# Reshaping a nanobody interface with a DUF433 protein

The starting design was a 125-residue nanobody set against several helices and an adjoining loop of its target, a bacterial DUF433 domain-containing protein.

Target sequence: MEVVSKNYISIDPEICSGKPHIVGRRITVPQIAIWHEFMGKSADEIATEYDLSLSEVYAGLVYYFDHRQEMDDLIAESESLVSALIQNTPSKIKLSNSAA

Starting nanobody: EVQLVESGGGLVQPGGSLTLSCAASGFTLKGKLSAWYRQAPGKKRELVAGILGNRFTNYMDSVKGRFTISRDNAKNSVYLQMNSLRAEDTAVYYCATEEFTLGAGGEISVDSGLWGQGTLVTVSS

Here is the predicted structure of the unmutated complex.
């Protein structure tokens, strides 16, 4: 029996803060999981919108489900989600006015 | 007839507990970011807690370990359990549902969605 697969997912401490990501891209497995599992985007929509192959999208989802707790922990620890929620507070007029 | 209605606010002593409820009608909370914000008099509105789906929660540092956000899909409602309340928690608490975008570079942007009218929480002896 020969076990075959292609390597679509890589981990490098200097890329995407060490998060699992698509080889050659800066798109992480947590991003694909959020798009597909929590925002409801189809694999076709993700592939088209972010210029990925369907193979890359499905490889990201395979990795997500094979490492679900670890990936869910990364999503839960996302500082970007907290920062975006804080910036969207109604009393916080986008400080782009003050940066002008 | 799309709305969010908060309830459960009131007067409570320091160290006490309250449960805030937010009922959504006219739409489903599924697939949306839900959050509780608060605003004290003369201060900016601030995020208290957020929840994506039934499992990804985030909290402001000052409420971690004391507050718990949850969502009940069957009741189409979001909750905030507030324990060990302090005078600094006094504010009007607002429930919000929000659309967000997650860009290829990992940026998250949250668009204003629907807000409730607020429920007052007063923590005082």
């Amino acid at each position: 029996m020969e076990v075959v697969s292609k390597n679509y997912i890589s981990i490098d401490p200097e890329i995407c803060s060490g998060k699992p990501h698509i080889v050659g891209r800066r798109i992480t497995v947590p991003q694909i999981a959020i798009w597909h599992e929590f925002m409801g985007k189809s694999a076709d929509e993700i592939a088209t919108e972010y210029d990925l192959s369907l193979s890359e999208v499905y490889a990201g989802l395979v990795y997500y489900f094979d490492h679900r707790q670890e990936m869910d922990d990364l999503i839960a620890e996302s500082e970007s989600l907290v920062s975006a929620l804080i910036q969207n507070t109604p009393s916080k007029i986008k400080l782009s006015n003050s940066a002008a | 007839e799309v709305q969010l209605v908060e309830s459960g606010g009131g007067l409570v002593q320091p160290g006490g507990s309250l449960t805030l409820s937010c009922a959504a009608s006219g739409f489903t909370l599924k697939g949306k970011l839900s959050a509780w914000y608060r605003q004290a008099p003369g201060k900016k509105r601030e995020l208290v807690a957020g929840i994506l789906g039934n499992r990804f929660t985030n909290y402001m540092d000052s409420v971690k370990g004391r507050f718990t956000i949850s969502r009940d899909n069957a009741k189409n409602s979001v909750y905030l359990q507030m324990n060990s309340l302090r005078a600094e928690d006094t504010a009007v608490y607002y429930c919000a549902t929000e659309e967000f975008t997650l860009g290829a570079g990992g940026e998250i942007s949250v668009d204003s969605g629907l807000w409730g009218q607020g429920t007052l929480v007063t923590v005082s002896s």

All structures, and every judgment of how a change affected binding, came from computation rather than measurement. Residues are numbered sequentially along each chain, without an antibody scheme.

The nanobody's third binding loop, CDR3, supplied much of the interface. Its Phe100 and Leu102 covered a patch formed by target Gln31, Ile34, Trp35 and Met39, while its Ile108 and Val110 lay along the target stretch from Ser80 to Asn88. In CDR2, Phe56 nestled among target Phe38, Asp72, Ile75 and Ala76, and Arg55 formed a salt bridge with that aspartate. CDR1 met target Leu85 through Leu33.

## The CDR2 and CDR3 contacts

The first variant, Asn54Asp/Glu98Arg/Ala104Pro, ranked better than the start. Binder position 54 had no lasting target contact before or after. Glu98 had hydrogen-bonded to target Asn88, whereas the arginine lay against that residue and bonded to its backbone. Pro104 kept the alanine's backbone hydrogen bond to target Gln31 and its contact with target Tyr50, possibly while stiffening the loop.

Elsewhere, binder Leu33 reached target Leu81 and binder Tyr37 engaged target Leu85 and Thr89, while binder Arg45 stopped resting against target Pro90. No substitution could be credited alone, and all three were carried forward.

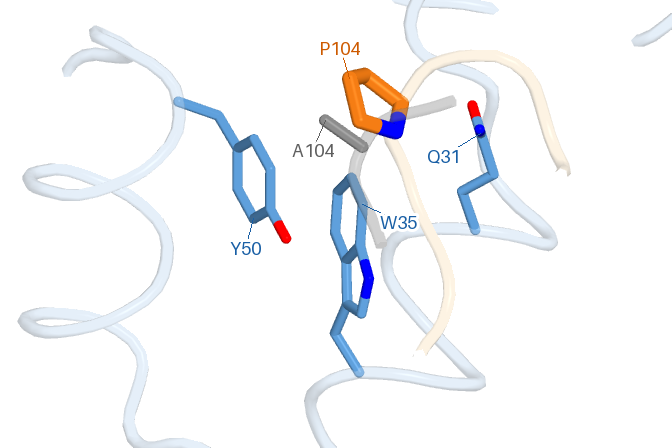
Ala104Pro, with the old side chain in gray, the new one in orange, and target Gln31, Trp35 and Tyr50 in blue. Here and below, any dashes link polar atoms that lie close in one sampled model; the text follows the consensus of the predictions, so the two can differ.

Leu102Asp was predicted to destabilize the complex greatly relative to the best design so far. The leucine had fitted against target Gln31, Ile34 and Trp35, with a backbone hydrogen bond to the tryptophan. With aspartate, the nanobody could not be placed reliably. A short, charged side chain probably paid heavily for leaving water at this largely nonpolar patch.

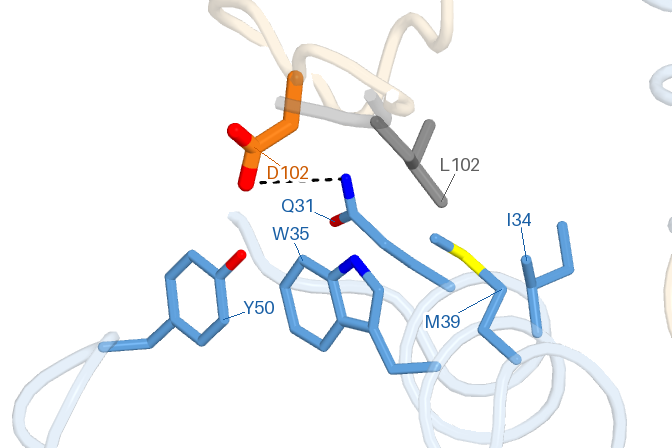
Leu102Asp with target Gln31, Ile34, Trp35, Met39 and Tyr50.

With Phe56Lys, the modelled interaction became much weaker. The ring had contacted target Phe38, Asp72, Ile75 and Ala76, and no dependable arrangement emerged without it. Although lysine might in principle pair with the aspartate, the site appeared to need a broad hydrophobic surface.

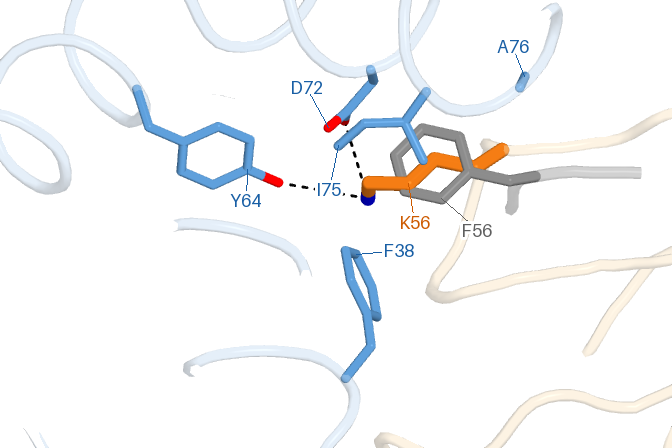
Phe56Lys among target Phe38, Asp72, Ile75 and Ala76.

Arg55Lys left the ranking essentially unchanged. Like arginine, lysine leaned on target Phe38 and formed a salt bridge with target Asp72, close to the like charge of target Arg68. Either long, positive side chain seemed to serve, and arginine stayed.

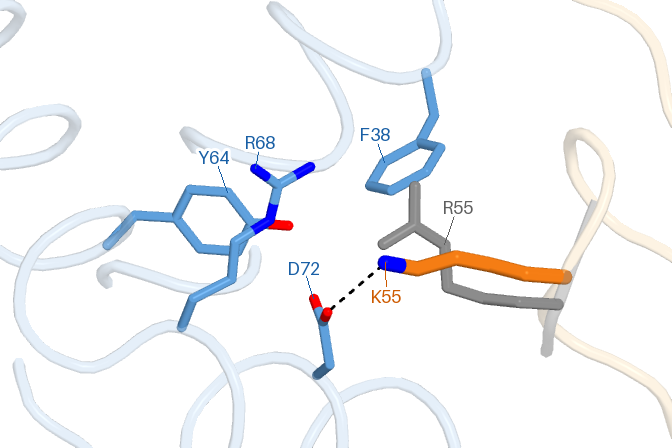
Arg55Lys beside target Phe38, Tyr64, Arg68 and Asp72.

Val110Thr was computed to be about neutral. Threonine, similar in shape to valine, kept the contact with target Ala84 and replaced packing against target Asn88 with a backbone hydrogen bond. Binder Arg55 and Arg98 gained hydrogen bonds to target Tyr64 and Thr89, respectively, but binder Phe100 lost touch with target Ile34. These changes may have cancelled out, and valine was retained.

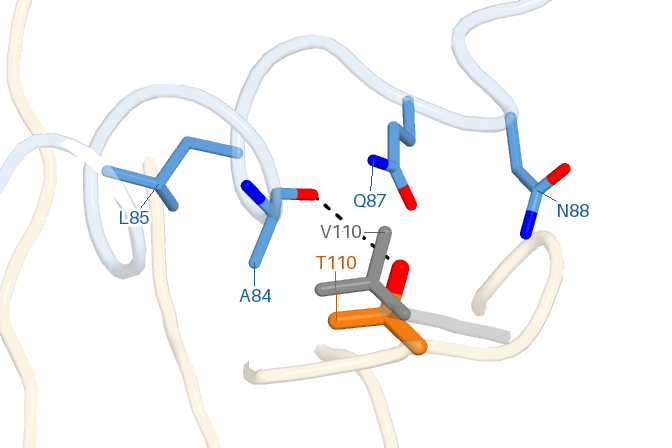
Val110Thr near target Ala84, Leu85, Gln87 and Asn88.

Gly106Gln made no appreciable difference to the modelled interaction. Glycine had only grazed target Gln31 and Ser80. The new side chain settled against that Gln31, and binder Arg55 gained a hydrogen bond to target Tyr64. Extra contacts thus did not guarantee a better design, and the substitution was not adopted.

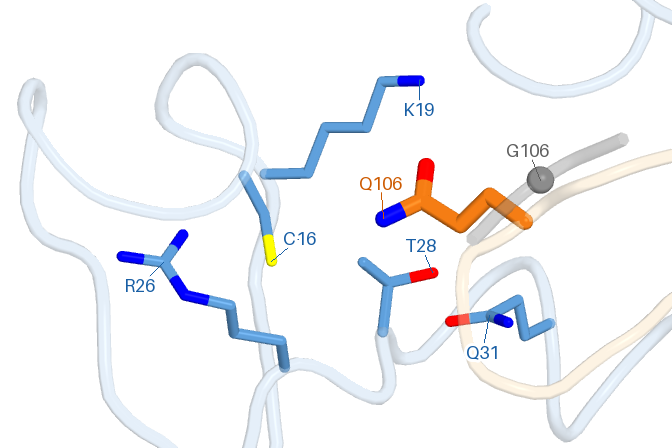
Gly106Gln with target Arg26, Thr28 and Gln31.

Leu102Asn ranked worse than the best design so far. Asparagine exchanged the leucine's packing for hydrogen bonds to target Trp35 and Tyr50, and the nanobody shifted. Binder Phe100 and Val110 gained contacts with target Leu81 and Asn88, respectively. However, binder Gly103 and Pro104 lost their backbone hydrogen bonds to target Gln31, and binder Arg45 lost its bond to the backbone of target Pro90. Since asparagine is uncharged, the trouble at this position probably extended beyond charge to the loss of hydrophobic packing.

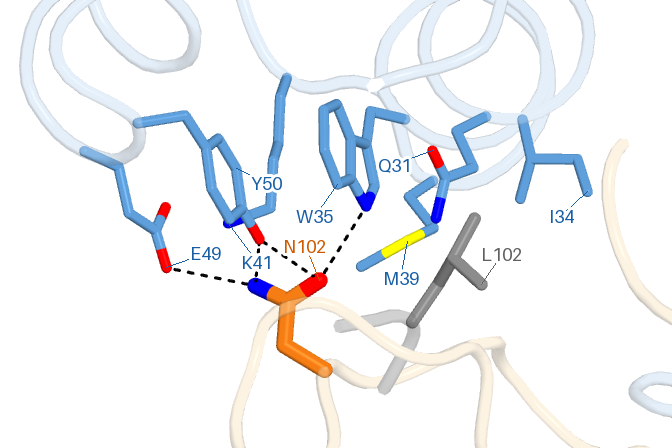
Leu102Asn with target Gln31, Ile34, Trp35 and Tyr50.

## Around target Leu85

Leu33Ile was predicted to stabilize the complex and was carried forward. The leucine had touched target Leu81, whereas isoleucine met target Leu85 in a repositioned complex. Binder Asn58 now hydrogen-bonded to the backbone of target Val82 and lay against target Leu85 and Ile86. In exchange, binder Tyr37 lost its contacts with target Leu85 and Thr89, and binder Arg45 also left that threonine. Isoleucine branches closer to the backbone, which may have favored this new seating.

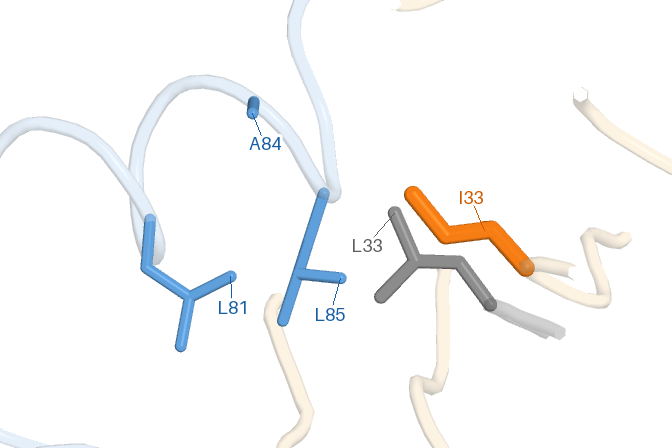
Leu33Ile facing target Leu81, Ala84 and Leu85.

On this new background, Arg98Gln was computed to be highly unfavorable. Arginine had been donating hydrogen bonds to the backbone of target Ala84, Leu85 and Gln87. Glutamine merely rested against target Asn88, as binder Val110 now did too. Carbonyl oxygens exposed at the end of a helix suit a long, positive donor, and the shorter, neutral amide apparently could not take its place.

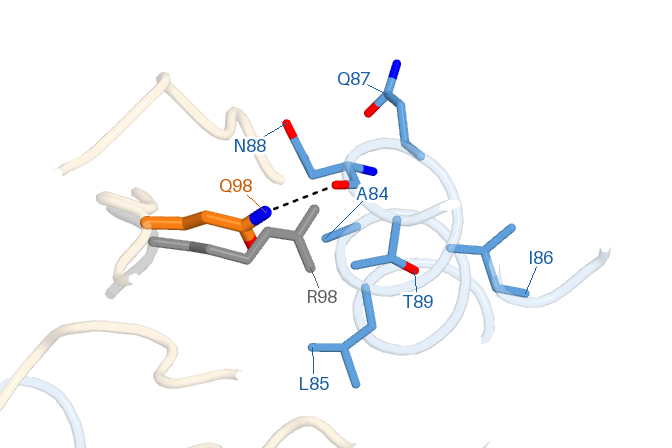
Arg98Gln beside the target segment from Ala84 to Thr89.

## CDR1 and the middle of CDR3

Gly31Asn/Pro104Ala/Val110Pro ranked far worse, and its placement on the target was uncertain. Beforehand, binder Gly31 had skimmed target Phe38 and Met39, binder Pro104 had engaged target Gln31 and Tyr50, and binder Val110 had touched target Ala84. Alanine at 104 had been compatible with the starting complex, which cast some suspicion on the other substitutions, but their effects could not be separated.

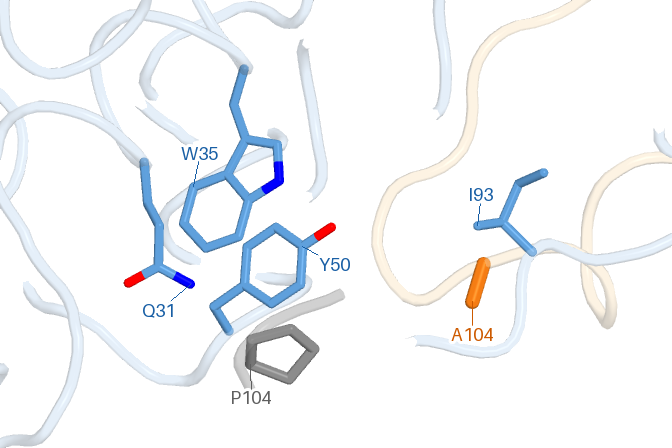
Pro104Ala, overlaid on the earlier design's pose, with target Gln31, Trp35 and Tyr50.

Leu102Lys sharply weakened the modelled interaction. Where leucine had fitted against target Gln31, Ile34 and Trp35, lysine yielded no trustworthy complex. Negative, neutral polar and positive replacements had now all fared worse, suggesting a need for a nonpolar side chain.

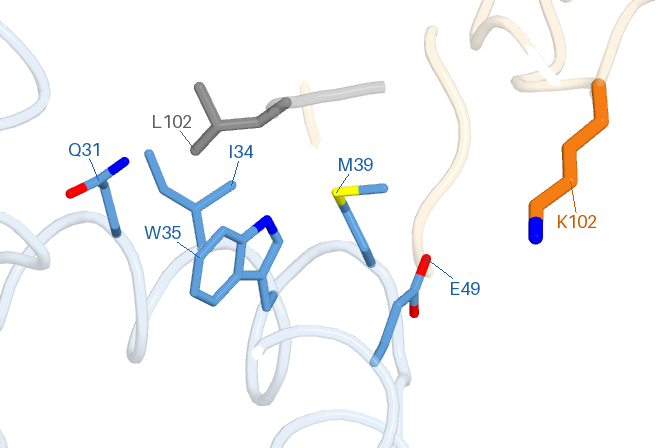
Leu102Lys, overlaid on the earlier design's pose, with target Gln31, Ile34, Trp35 and Glu49.

Ser109Thr was computed to be unfavorable. Serine had brushed target Ser91 and Lys92, and threonine made no persistent target contact. Such marginal contacts did not explain the result, and serine was kept.

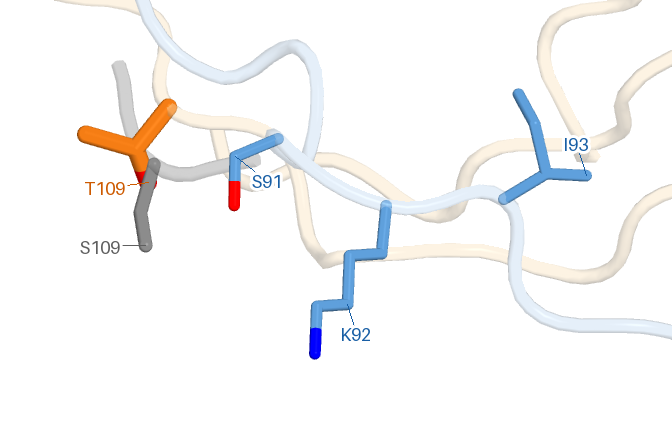
Ser109Thr near target Ser91, Lys92 and Ile93.

## The CDR1 and CDR2 face

Asn58Val was predicted to destabilize the complex. Valine preserved contact with target Leu85 and Ile86 but lost the asparagine's packing against target Val82 and the hydrogen bond to its backbone. Binder Arg98 also lost its bonds to target Ala84 and Gln87. Despite the hydrophobic neighbors, a polar donor seemed useful here.

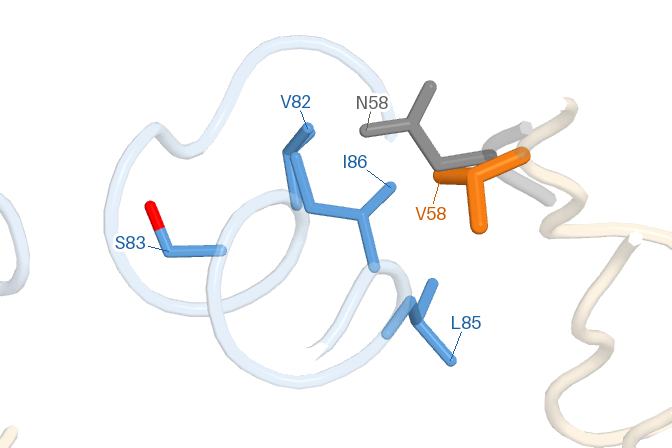
Asn58Val with target Val82, Ser83, Leu85 and Ile86.

Asn58Met ranked worse than the best design so far. Methionine spread across target Leu81, Val82 and Leu85 without the hydrogen bond, and the nanobody moved. Its framework gained contacts with target Thr89 and Ser96, but binder Arg55 left target Phe38 and binder Arg98 again lost its bonds to target Ala84 and Gln87. Both replacements suggested that the asparagine helped hold the wider interface in register, and it remained in place.

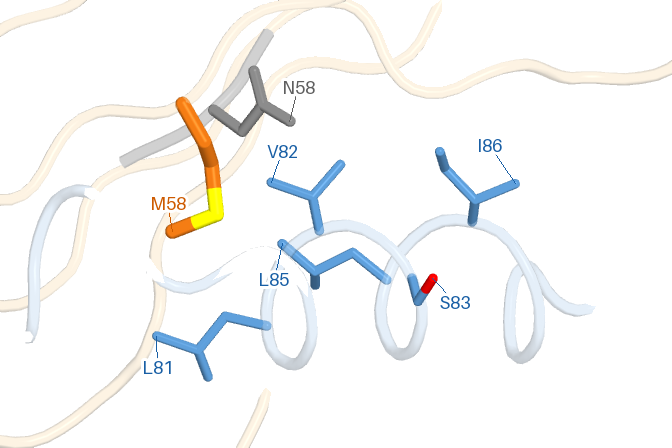
Asn58Met with target Leu81, Val82, Leu85 and Ile86.

With Lys30Gly, the modelled interaction grew stronger, and the substitution was kept. Lysine had made only glancing contact with target Gly40, as glycine did with target Phe38. These contacts offered no explanation, although glycine's backbone freedom may have let CDR1 settle more comfortably.

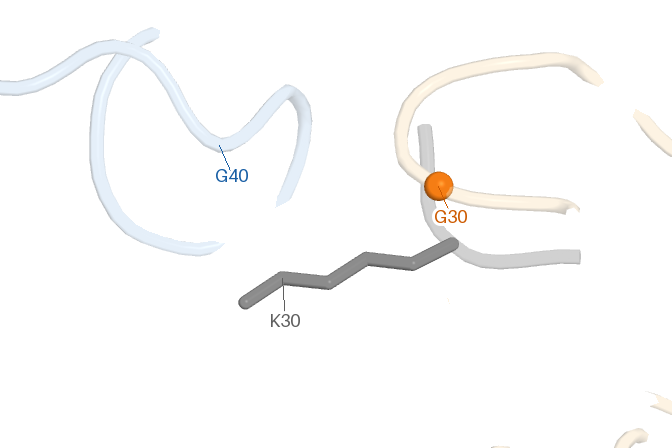
Lys30Gly near target Gly40.

Gly31Tyr/Phe56Tyr/Asn58Asp was computed to be strongly unfavorable, with no reliable binding arrangement. It added bulk where binder Gly31 had skirted target Phe38 and Met39, and put a hydroxyl on the ring lodged among target Phe38, Asp72, Ile75, Ala76 and Leu81. It also removed the amide that bonded to the backbone of target Val82. Any of these could have contributed, and none was carried forward.

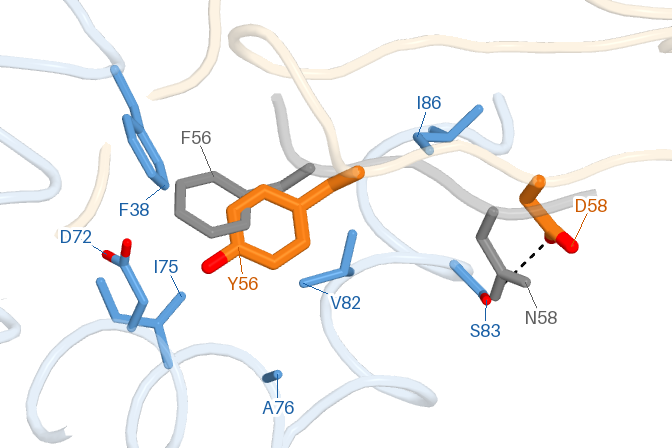
Phe56Tyr and Asn58Asp with target Phe38, Asp72, Ile75, Val82 and Ile86.

## The interface as a whole

The best design overall carried Lys30Gly/Leu33Ile/Asn54Asp/Glu98Arg/Ala104Pro. It ranked far better than the start, and its interface was predicted with moderate confidence.

Final nanobody: EVQLVESGGGLVQPGGSLTLSCAASGFTLGGKISAWYRQAPGKKRELVAGILGDRFTNYMDSVKGRFTISRDNAKNSVYLQMNSLRAEDTAVYYCATREFTLGPGGEISVDSGLWGQGTLVTVSS

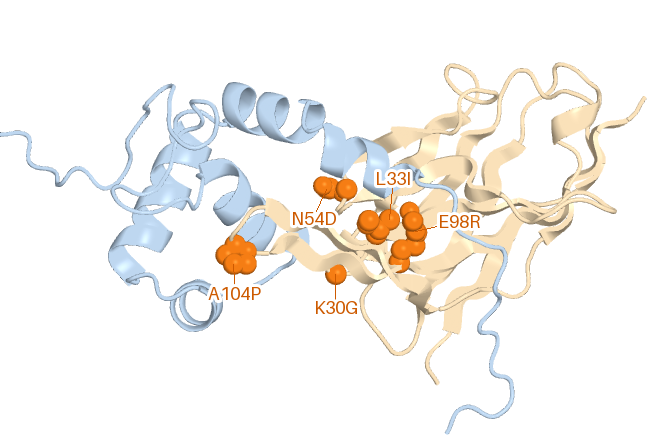
The final complex, with the target in pale blue, the binder in pale orange and side chains that differ from the start as orange spheres.

The predictions favored a binder with hydrophobic anchors: leucine at 102 against target Ile34 and Trp35, and phenylalanine at 56 against target Phe38 and Ile75. They also favored side chains that donate hydrogen bonds to the target backbone, namely asparagine at 58 for target Val82 and arginine at 98 for the helix end around target Leu85. In CDR1, isoleucine at 33 and glycine at 30 each improved the ranking, whereas the binder's Asp54 and Pro104 were never assessed alone.

Lysine at binder position 55, glutamine at 106 and threonine at 110 were tolerated without predicted gain. The changes to avoid, according to the models, were polar or charged residues at 102, lysine at 56, nonpolar replacements at 58, glutamine at 98 and threonine at 109.